User: The target is subunit F of a bacterial V-type ATP synthase: MAVITDAETATGFRLAGVEVHEASDPQAALPHLRALVAADYGLVAVNESLLKGTEDEVSRLMRDRDLPIIIPFPAPQEHLESGEDYIARLVKEHIGFYVKLR

The starting minibinder is: MSKKEAIKLLKKLLKEAKKELEEIAEELRKNYKEYRKEMRKKGIRVYISPGGSEELYELAHKFVYLPYELKKEFKEIAKFL

Folding the sequences together gives this model.
């Protein structure tokens, strides 16, 4: 597995021995995601803030692929929002989407 | 705490954190595969997991929070090096 995240959260993942790719904004994250998709990874976890506004590019990248599984994760926080509030926020920010099959 | 004891504790902490992260990642993968299968039955292809359940969200948060806490624990023990 590999992780795409900001510099602040990257340190903890690196300490745990996880492959980490740093990006400061969604446009900087796209080259990393494209490379990881081409490298045949099973799971790529991405800080949700780095997926904002990139849904069309990610959809295009993944069109004919089953892998990697791309999992958004929130910023680390002690108090969890409800699952309902989280899903509403992802929809509002255009993170995570799907296309009907014929 | 001695320097030798601190090094041993850090090695154990990092090993346990890696194992736990791998377990969470596997559970995330399993949950996403099941979600994708269910959506395909409805004629919907999913590219990014939208967090179709509160459980998936909780796992994703745990996935990032564990390394965040690891960094804090590492810094505390490293004071004895």
């Amino acid at each position: 597995m590999a992780v795409i995240t900001d510099a602040e959260t990257a340190t903890g993942f690196r300490l745990a021995g996880v492959e980490v790719h740093e990006a400061s904004d969604p446009q900087a994250a796209l080259p990393h995601l494209r490379a990881l998709v081409a490298a045949d990874y099973g799971l790529v976890a991405v800080n949700e803030s780095l997926l904002k506004g990139t849904e069309d590019e990610v959809s295009r990248l993944m069109r004919d692929r089953d892998l990697p599984i791309i999992i958004p994760f929130p910023a680390p926080q002690e108090h969890l929002e409800s699952g309902e509030d989280y899903i509403a926020r992802l929809v509002k920010e255009h993170i995570g989407f799907y296309v009907k099959l014929r | 705490m001695s320097k030798k004891e601190a090094i041993k504790l850090l090695k154990k902490l990092l090993k346990e954190a890696k194992k736990e992260l791998e377990e969470i990642a596997e559970e995330l993968r399993k949950n996403y595969k099941e979600y994708r299968k269910e959506m395909r039955k409805k004629g919907i292809r999913v590219y990014i997991s939208p967090g179709g359940s509160e459980e998936l969200y909780e796992l994703a948060h745990k996935f990032v929070y564990l390394p965040y806490e690891l960094k804090k624990e590492f810094k505390e023990i490293a004071k004895f090096l």

Where do they meet?

Advisor: The binder's first helix lies against the target strand carrying Ile69 and Ile71, and its central loop forms backbone hydrogen bonds with that strand and the target's C-terminal tail. Its second helix covers target Phe73, the Pro74–Glu81 loop and the helix bearing Phe13 and Leu15. All structures and outcomes here are predictions, with no measured affinities behind them.

User: Taking this design as the baseline, what does K71R do?

Advisor: Predicted affinity decreases sharply. Arginine touches target Thr11 just as lysine does, so the local contact doesn't explain it. Elsewhere, the binder loses contact with target Ile71, Gly96 and Tyr98.

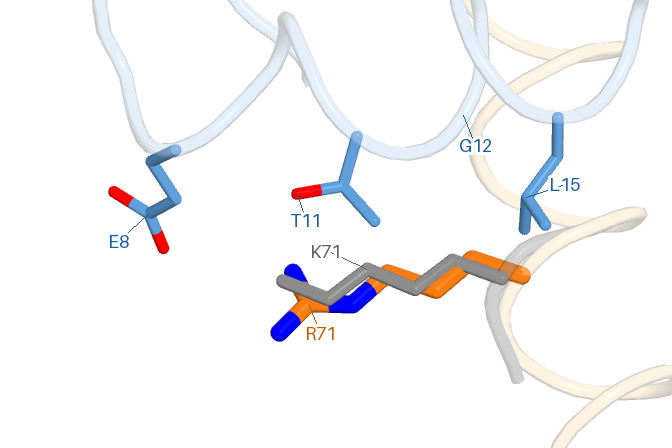
K71R beside target Glu8, Thr11 and Leu15, with the old side chain gray, the new one orange and target residues blue. Dashes in these pictures mark polar contacts in a single prediction; the text follows the consensus of the predictions, so the two can differ.

User: And G51S, in the loop?

Advisor: Predicted binding is essentially unchanged. Glycine and serine both only graze target Ile87, so the hydroxyl appears to add little. The baseline stays.

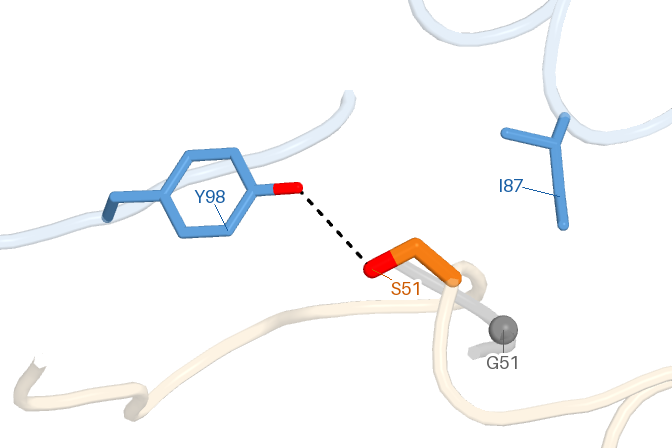
G51S with target Ile87 and Tyr98.

User: What about R45E?

Advisor: The modelled interaction gets weaker. Binder Arg45 forms a salt bridge with target Asp66 and hydrogen bonds to the backbone of Arg63, Arg65 and Val99. Glutamate loses these and only brushes the tail. A negative charge probably suits this acidic, carbonyl-lined spot poorly.

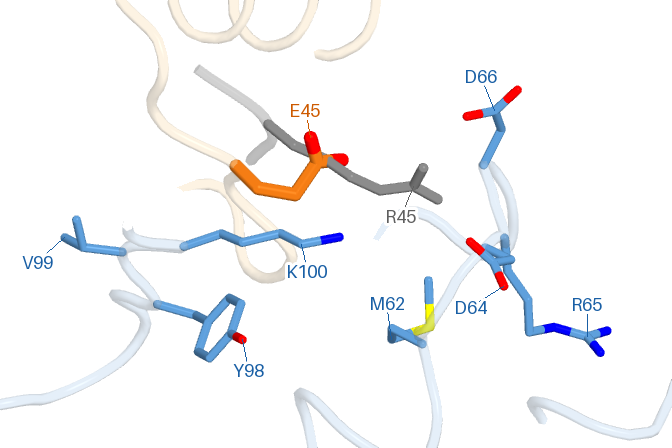
R45E with target Arg65, Asp66 and Val99.

User: How does E54P fare?

Advisor: It is predicted to bind worse. Binder Glu54 rests against target Gly83, whereas proline finds no steady partner. The pose shifts and the loop loses hydrogen bonds to target Arg65 and Leu101, perhaps because proline constrains the start of the second helix.

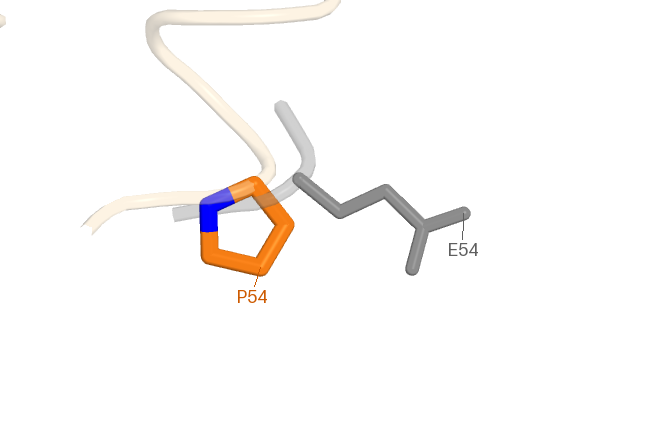
E54P, with the old binder laid onto the new pose and no target residue close enough to draw.

User: What happens with R40W?

Advisor: The calculation disfavors it. Binder Arg40 also forms a salt bridge with target Asp66. Tryptophan cannot replace that charge pairing and makes no lasting contact of its own.

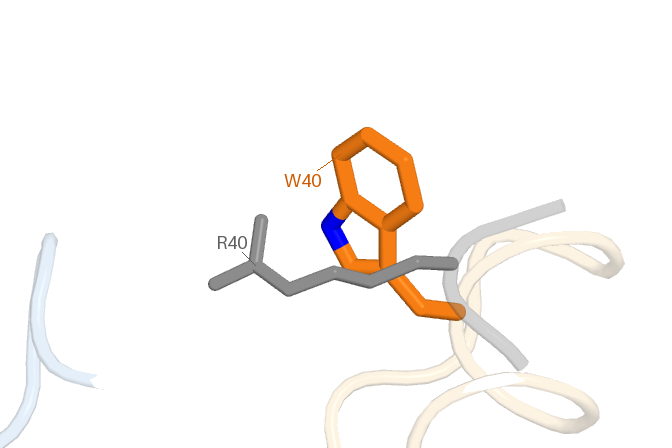
R40W, with the old binder laid onto the new pose and no target residue near enough to show.

User: And P50I?

Advisor: On this baseline, it is predicted to weaken binding. Proline only skims target Leu90, while isoleucine settles against Leu90 and Pro72. However, binder Ile48, Glu54 and Tyr57 lose target Gly96, Gly83 and Pro74, respectively, which may outweigh the local gain.

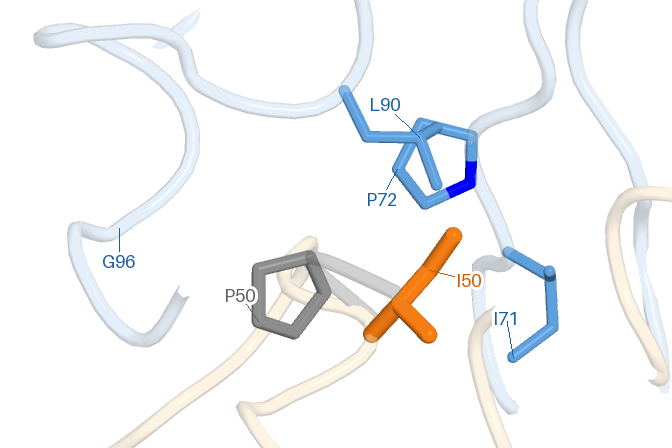
P50I with target Pro72, Leu90 and Gly96.

User: What does L21R do?

Advisor: It is strongly disfavored by the calculation, and no reliable pose emerges. Binder Leu21 sits at the edge of target Met1, Phe13, Ala16 and Val18. A charge may be hard to accommodate in such nonpolar surroundings.

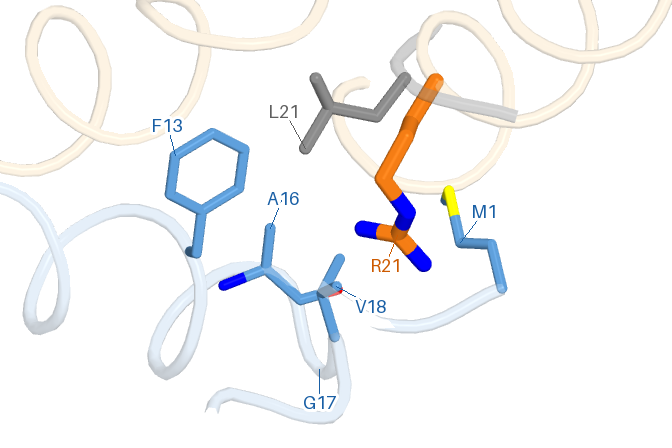
L21R laid onto the earlier design's pose, with target Met1, Phe13, Ala16 and Val18.

User: And next door, E22L?

Advisor: Predicted affinity decreases. Leucine, like glutamate, hardly reaches target Met1, so the added hydrophobicity finds little to cover. The salt bridge from binder Arg40 to target Asp66 also disappears, for no obvious local reason.

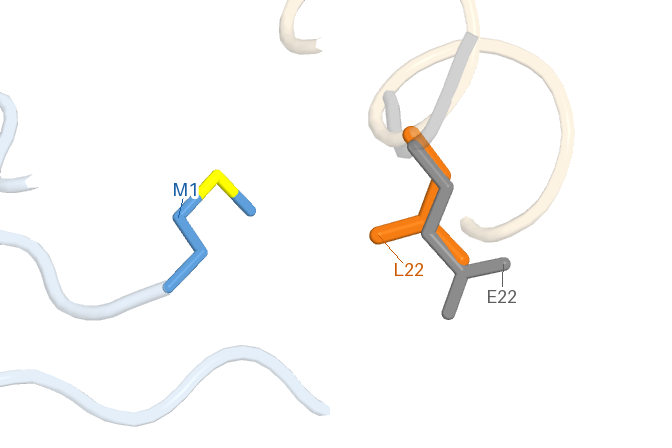
E22L with target Met1.

User: What about H61R?

Advisor: This variant is predicted to bind worse. Binder His61 nestles against target Pro74, Gln77 and Leu80 and hydrogen bonds to the Gln77 backbone. Arginine retains only Leu80, suggesting that the compact ring fits this loop better.

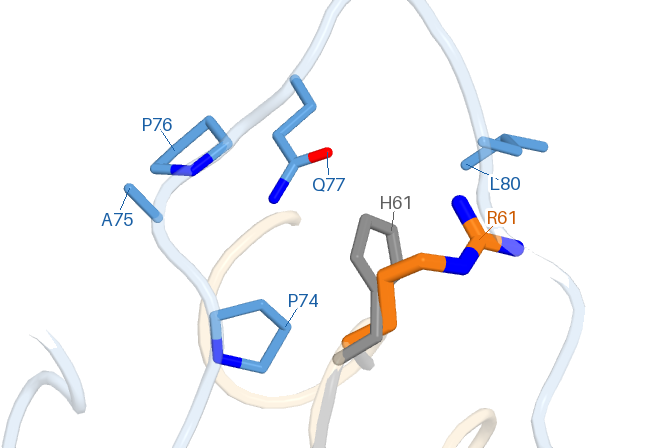
H61R with target Pro74, Gln77 and Leu80.

User: How about Y57Q?

Advisor: The modelled interaction gets much weaker. Binder Tyr57 lies against target Pro74, Leu80, Glu81 and Tyr86, with a hydrogen bond to the Glu81 backbone. Glutamine trades all that for Ile87, and probably lacks the broad surface needed to fill the site.

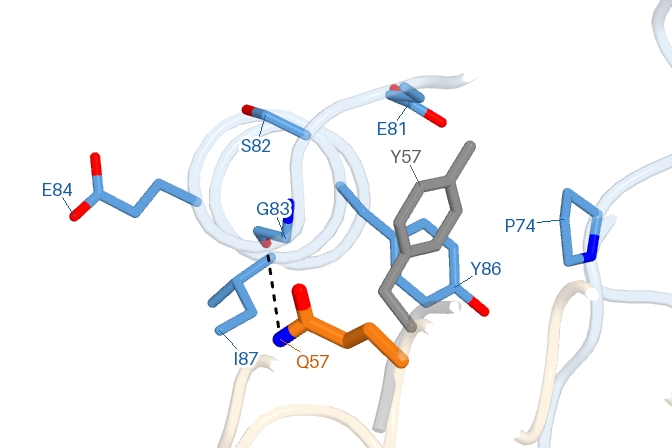
Y57Q with target Pro74, Glu81, Tyr86 and Ile87.

User: What comes of I44A+G52E?

Advisor: Together they are predicted to weaken binding greatly. Binder Ile44 touches target Tyr98 and Gly52 grazes target Ile87, but neither replacement holds a contact. The pose moves, and the loop loses hydrogen bonds to target Arg65, Val99 and Leu101. The two mutations' shares cannot be separated.

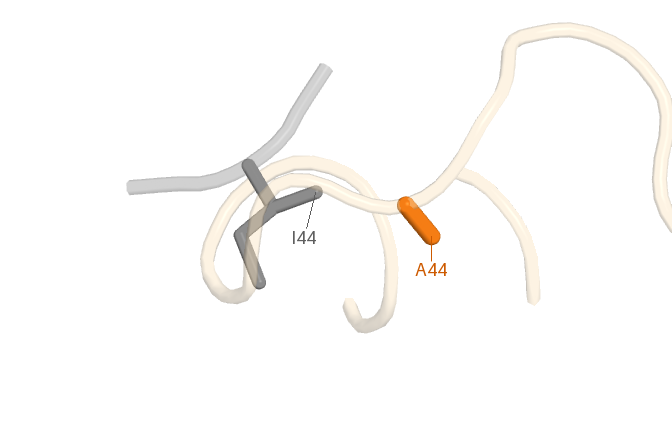
I44A, with the old binder laid onto the new pose and no target residue within drawing range.

User: And Y32M+P67A?

Advisor: Predicted affinity increases, and this variant becomes the baseline. Binder Met32 keeps tyrosine's contacts with target Ile69 and Ile71, and Ala67 keeps proline's with target Gly12 and Phe13. Binder Leu21 now meets target Phe13, and Tyr57 gains a hydrogen bond to target Glu81. Flexible methionine may fit the isoleucines well, and alanine may regularize the helix, but neither can be credited alone.

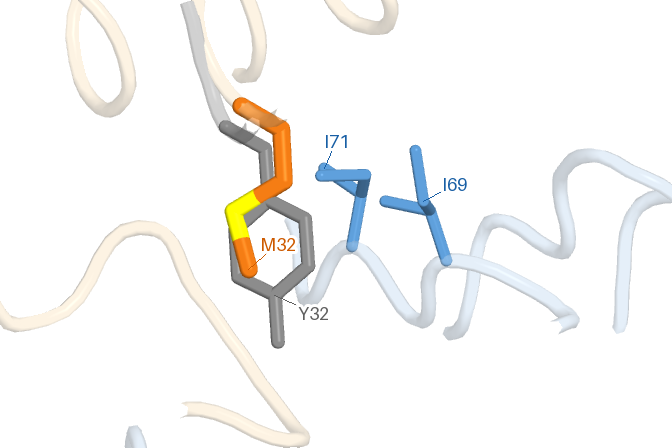
Y32M with target Ile69 and Ile71.

User: What does K18R do from there?

Advisor: The modelled interaction gets stronger. Lysine only brushes target Ala16, while arginine lies against it and hydrogen bonds to the Gly17 backbone. Its longer reach probably lets it engage the carbonyls at the end of this target helix. K18R joins the baseline.

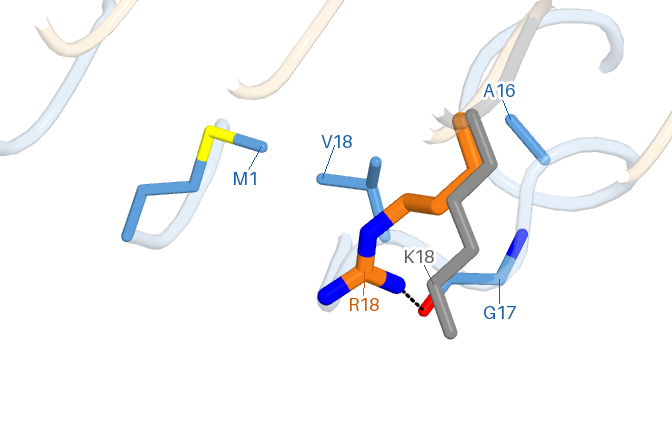
K18R with target Ala16 and Gly17.

User: What about P50I on this baseline?

Advisor: Here it is favored by the calculation and is carried forward. Proline touches target Pro72, while isoleucine also reaches Leu90, His94 and Phe97. The salt bridge from binder Arg40 is lost, yet the broader nonpolar contact apparently compensates. Since the same mutation is disfavored in the starting design, its value seems to depend on how the rest of the binder seats the loop.

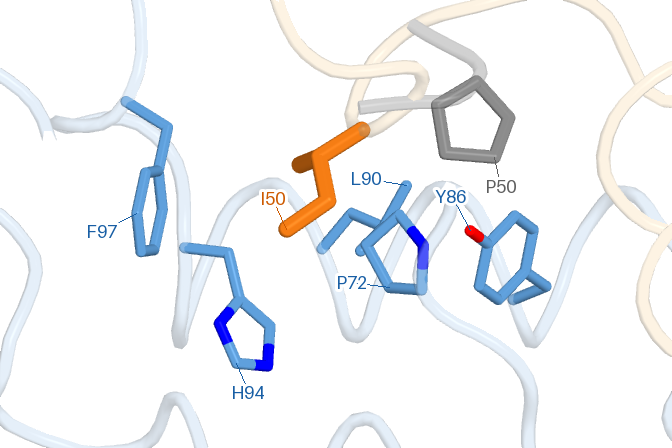
P50I with target Pro72, Leu90, His94 and Phe97.

User: And G43L?

Advisor: Predicted affinity decreases steeply, and the calculation cannot place the binder with confidence. Binder Gly43 has no steady target contact in the baseline, so contacts don't explain this. The turn out of the first helix may need backbone angles that glycine adopts most easily.

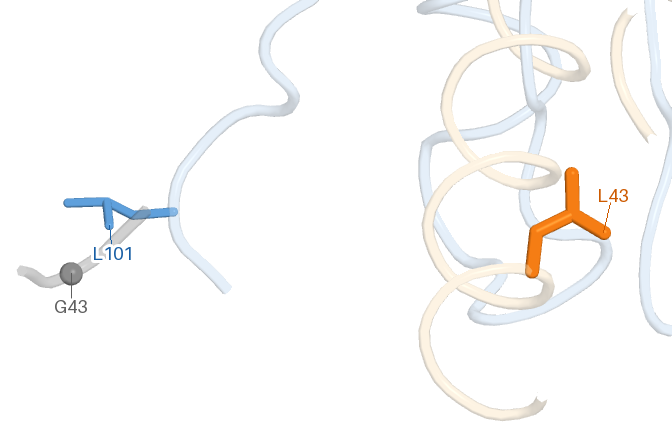
G43L laid onto the earlier design's pose, with target Leu101.

User: How does K4E+V64A fare?

Advisor: The pair is predicted to bind worse. Binder position 4 makes no steady contact as either residue. Binder Val64 touches target Phe13, Phe73 and Pro76, while alanine keeps only Phe73. That loss is a plausible cause, though an effect of K4E cannot be excluded.

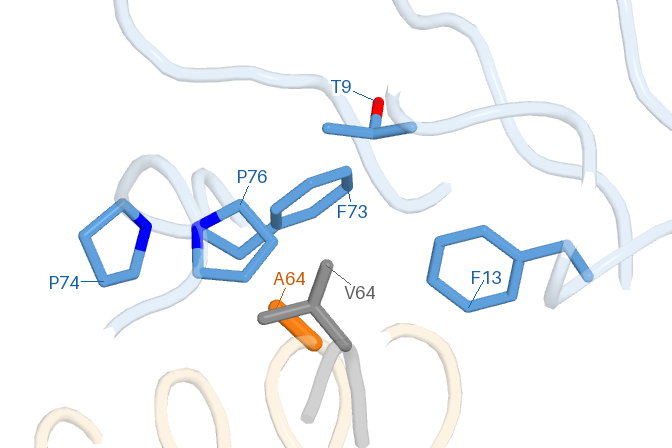
V64A with target Phe13, Phe73 and Pro76.

User: What about L70M?

Advisor: The modelled interaction gets far weaker. Methionine keeps leucine's contacts with target Leu15 and Ala16 and adds Gly12. Farther off, binder Tyr47 loses its backbone hydrogen bond to target Ile70, and Ile50 loses target Leu90. Leucine's branched shape may seat the binder better, but the local contacts don't account for so large a drop.

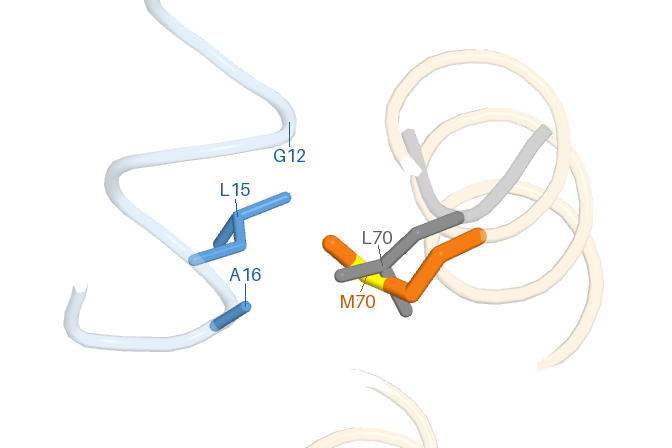
L70M with target Gly12, Leu15 and Ala16.

User: And V64A+L70A?

Advisor: The calculation heavily disfavors it. Binder Ala64 again keeps only target Phe73, while Ala70 loses target Ala16 and scarcely reaches Leu15. The pose shifts, and binder Tyr47 lets go of target Ile70. Shrinking both side chains probably leaves the hydrophobic face underfilled, though neither mutation is isolated.

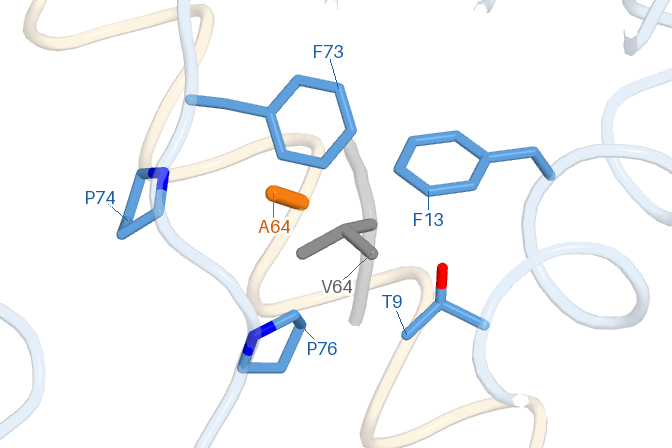
V64A with target Phe13, Phe73 and Pro76.

User: Which design comes out best overall?

Advisor: The one carrying K18R+Y32M+P50I+P67A, which has a confidently modelled interface and is predicted to bind far better than the start. Its sequence is: MSKKEAIKLLKKLLKEARKELEEIAEELRKNMKEYRKEMRKKGIRVYISIGGSEELYELAHKFVYLAYELKKEFKEIAKFL

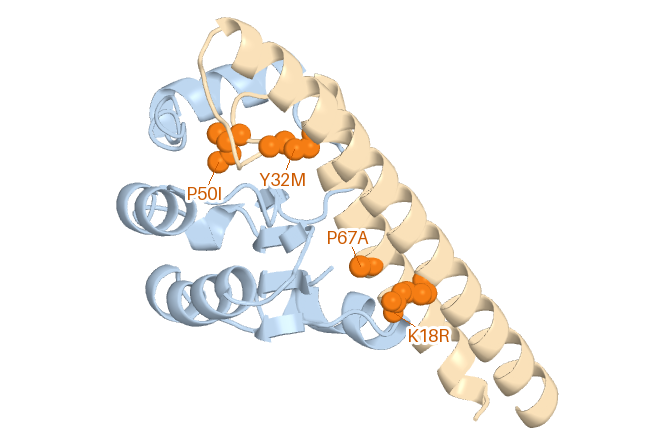
The whole final complex, with the target pale blue, the binder pale orange and the side chains that differ from the start as orange spheres.

User: So what does this target want from a binder?

Advisor: The predictions favor a close-fitting nonpolar face over the target's Phe13, Leu15, Ala16 and Phe73. Binder Leu21 and Leu70 contribute to it, as do Phe63 and probably Val64. Against the target's Pro74–Glu81 loop, they favor rings that can also hydrogen bond, namely binder Tyr57 and His61.

Along the target strand, the best design pairs the backbone of binder Tyr47 and Ser49 with target Ile70. Binder Met32 covers target Ile69, and is favored together with Ala67. With those and Arg18 present, binder Ile50 is favored in the patch around target Leu90 and Phe97. At the edges, the calculation prefers arginine at binder position 45, for target Asp66, and at 18, for the backbone of target Ala16 and Gly17.

It disfavors a charge at binder position 21, an acid at 45, proline at 54, replacing Gly43 with leucine, and large hydrophobics at 22 or 40, where they find little to touch. Even the conservative-looking K71R and L70M are predicted to weaken binding greatly, so the calculation favors keeping lysine and leucine there.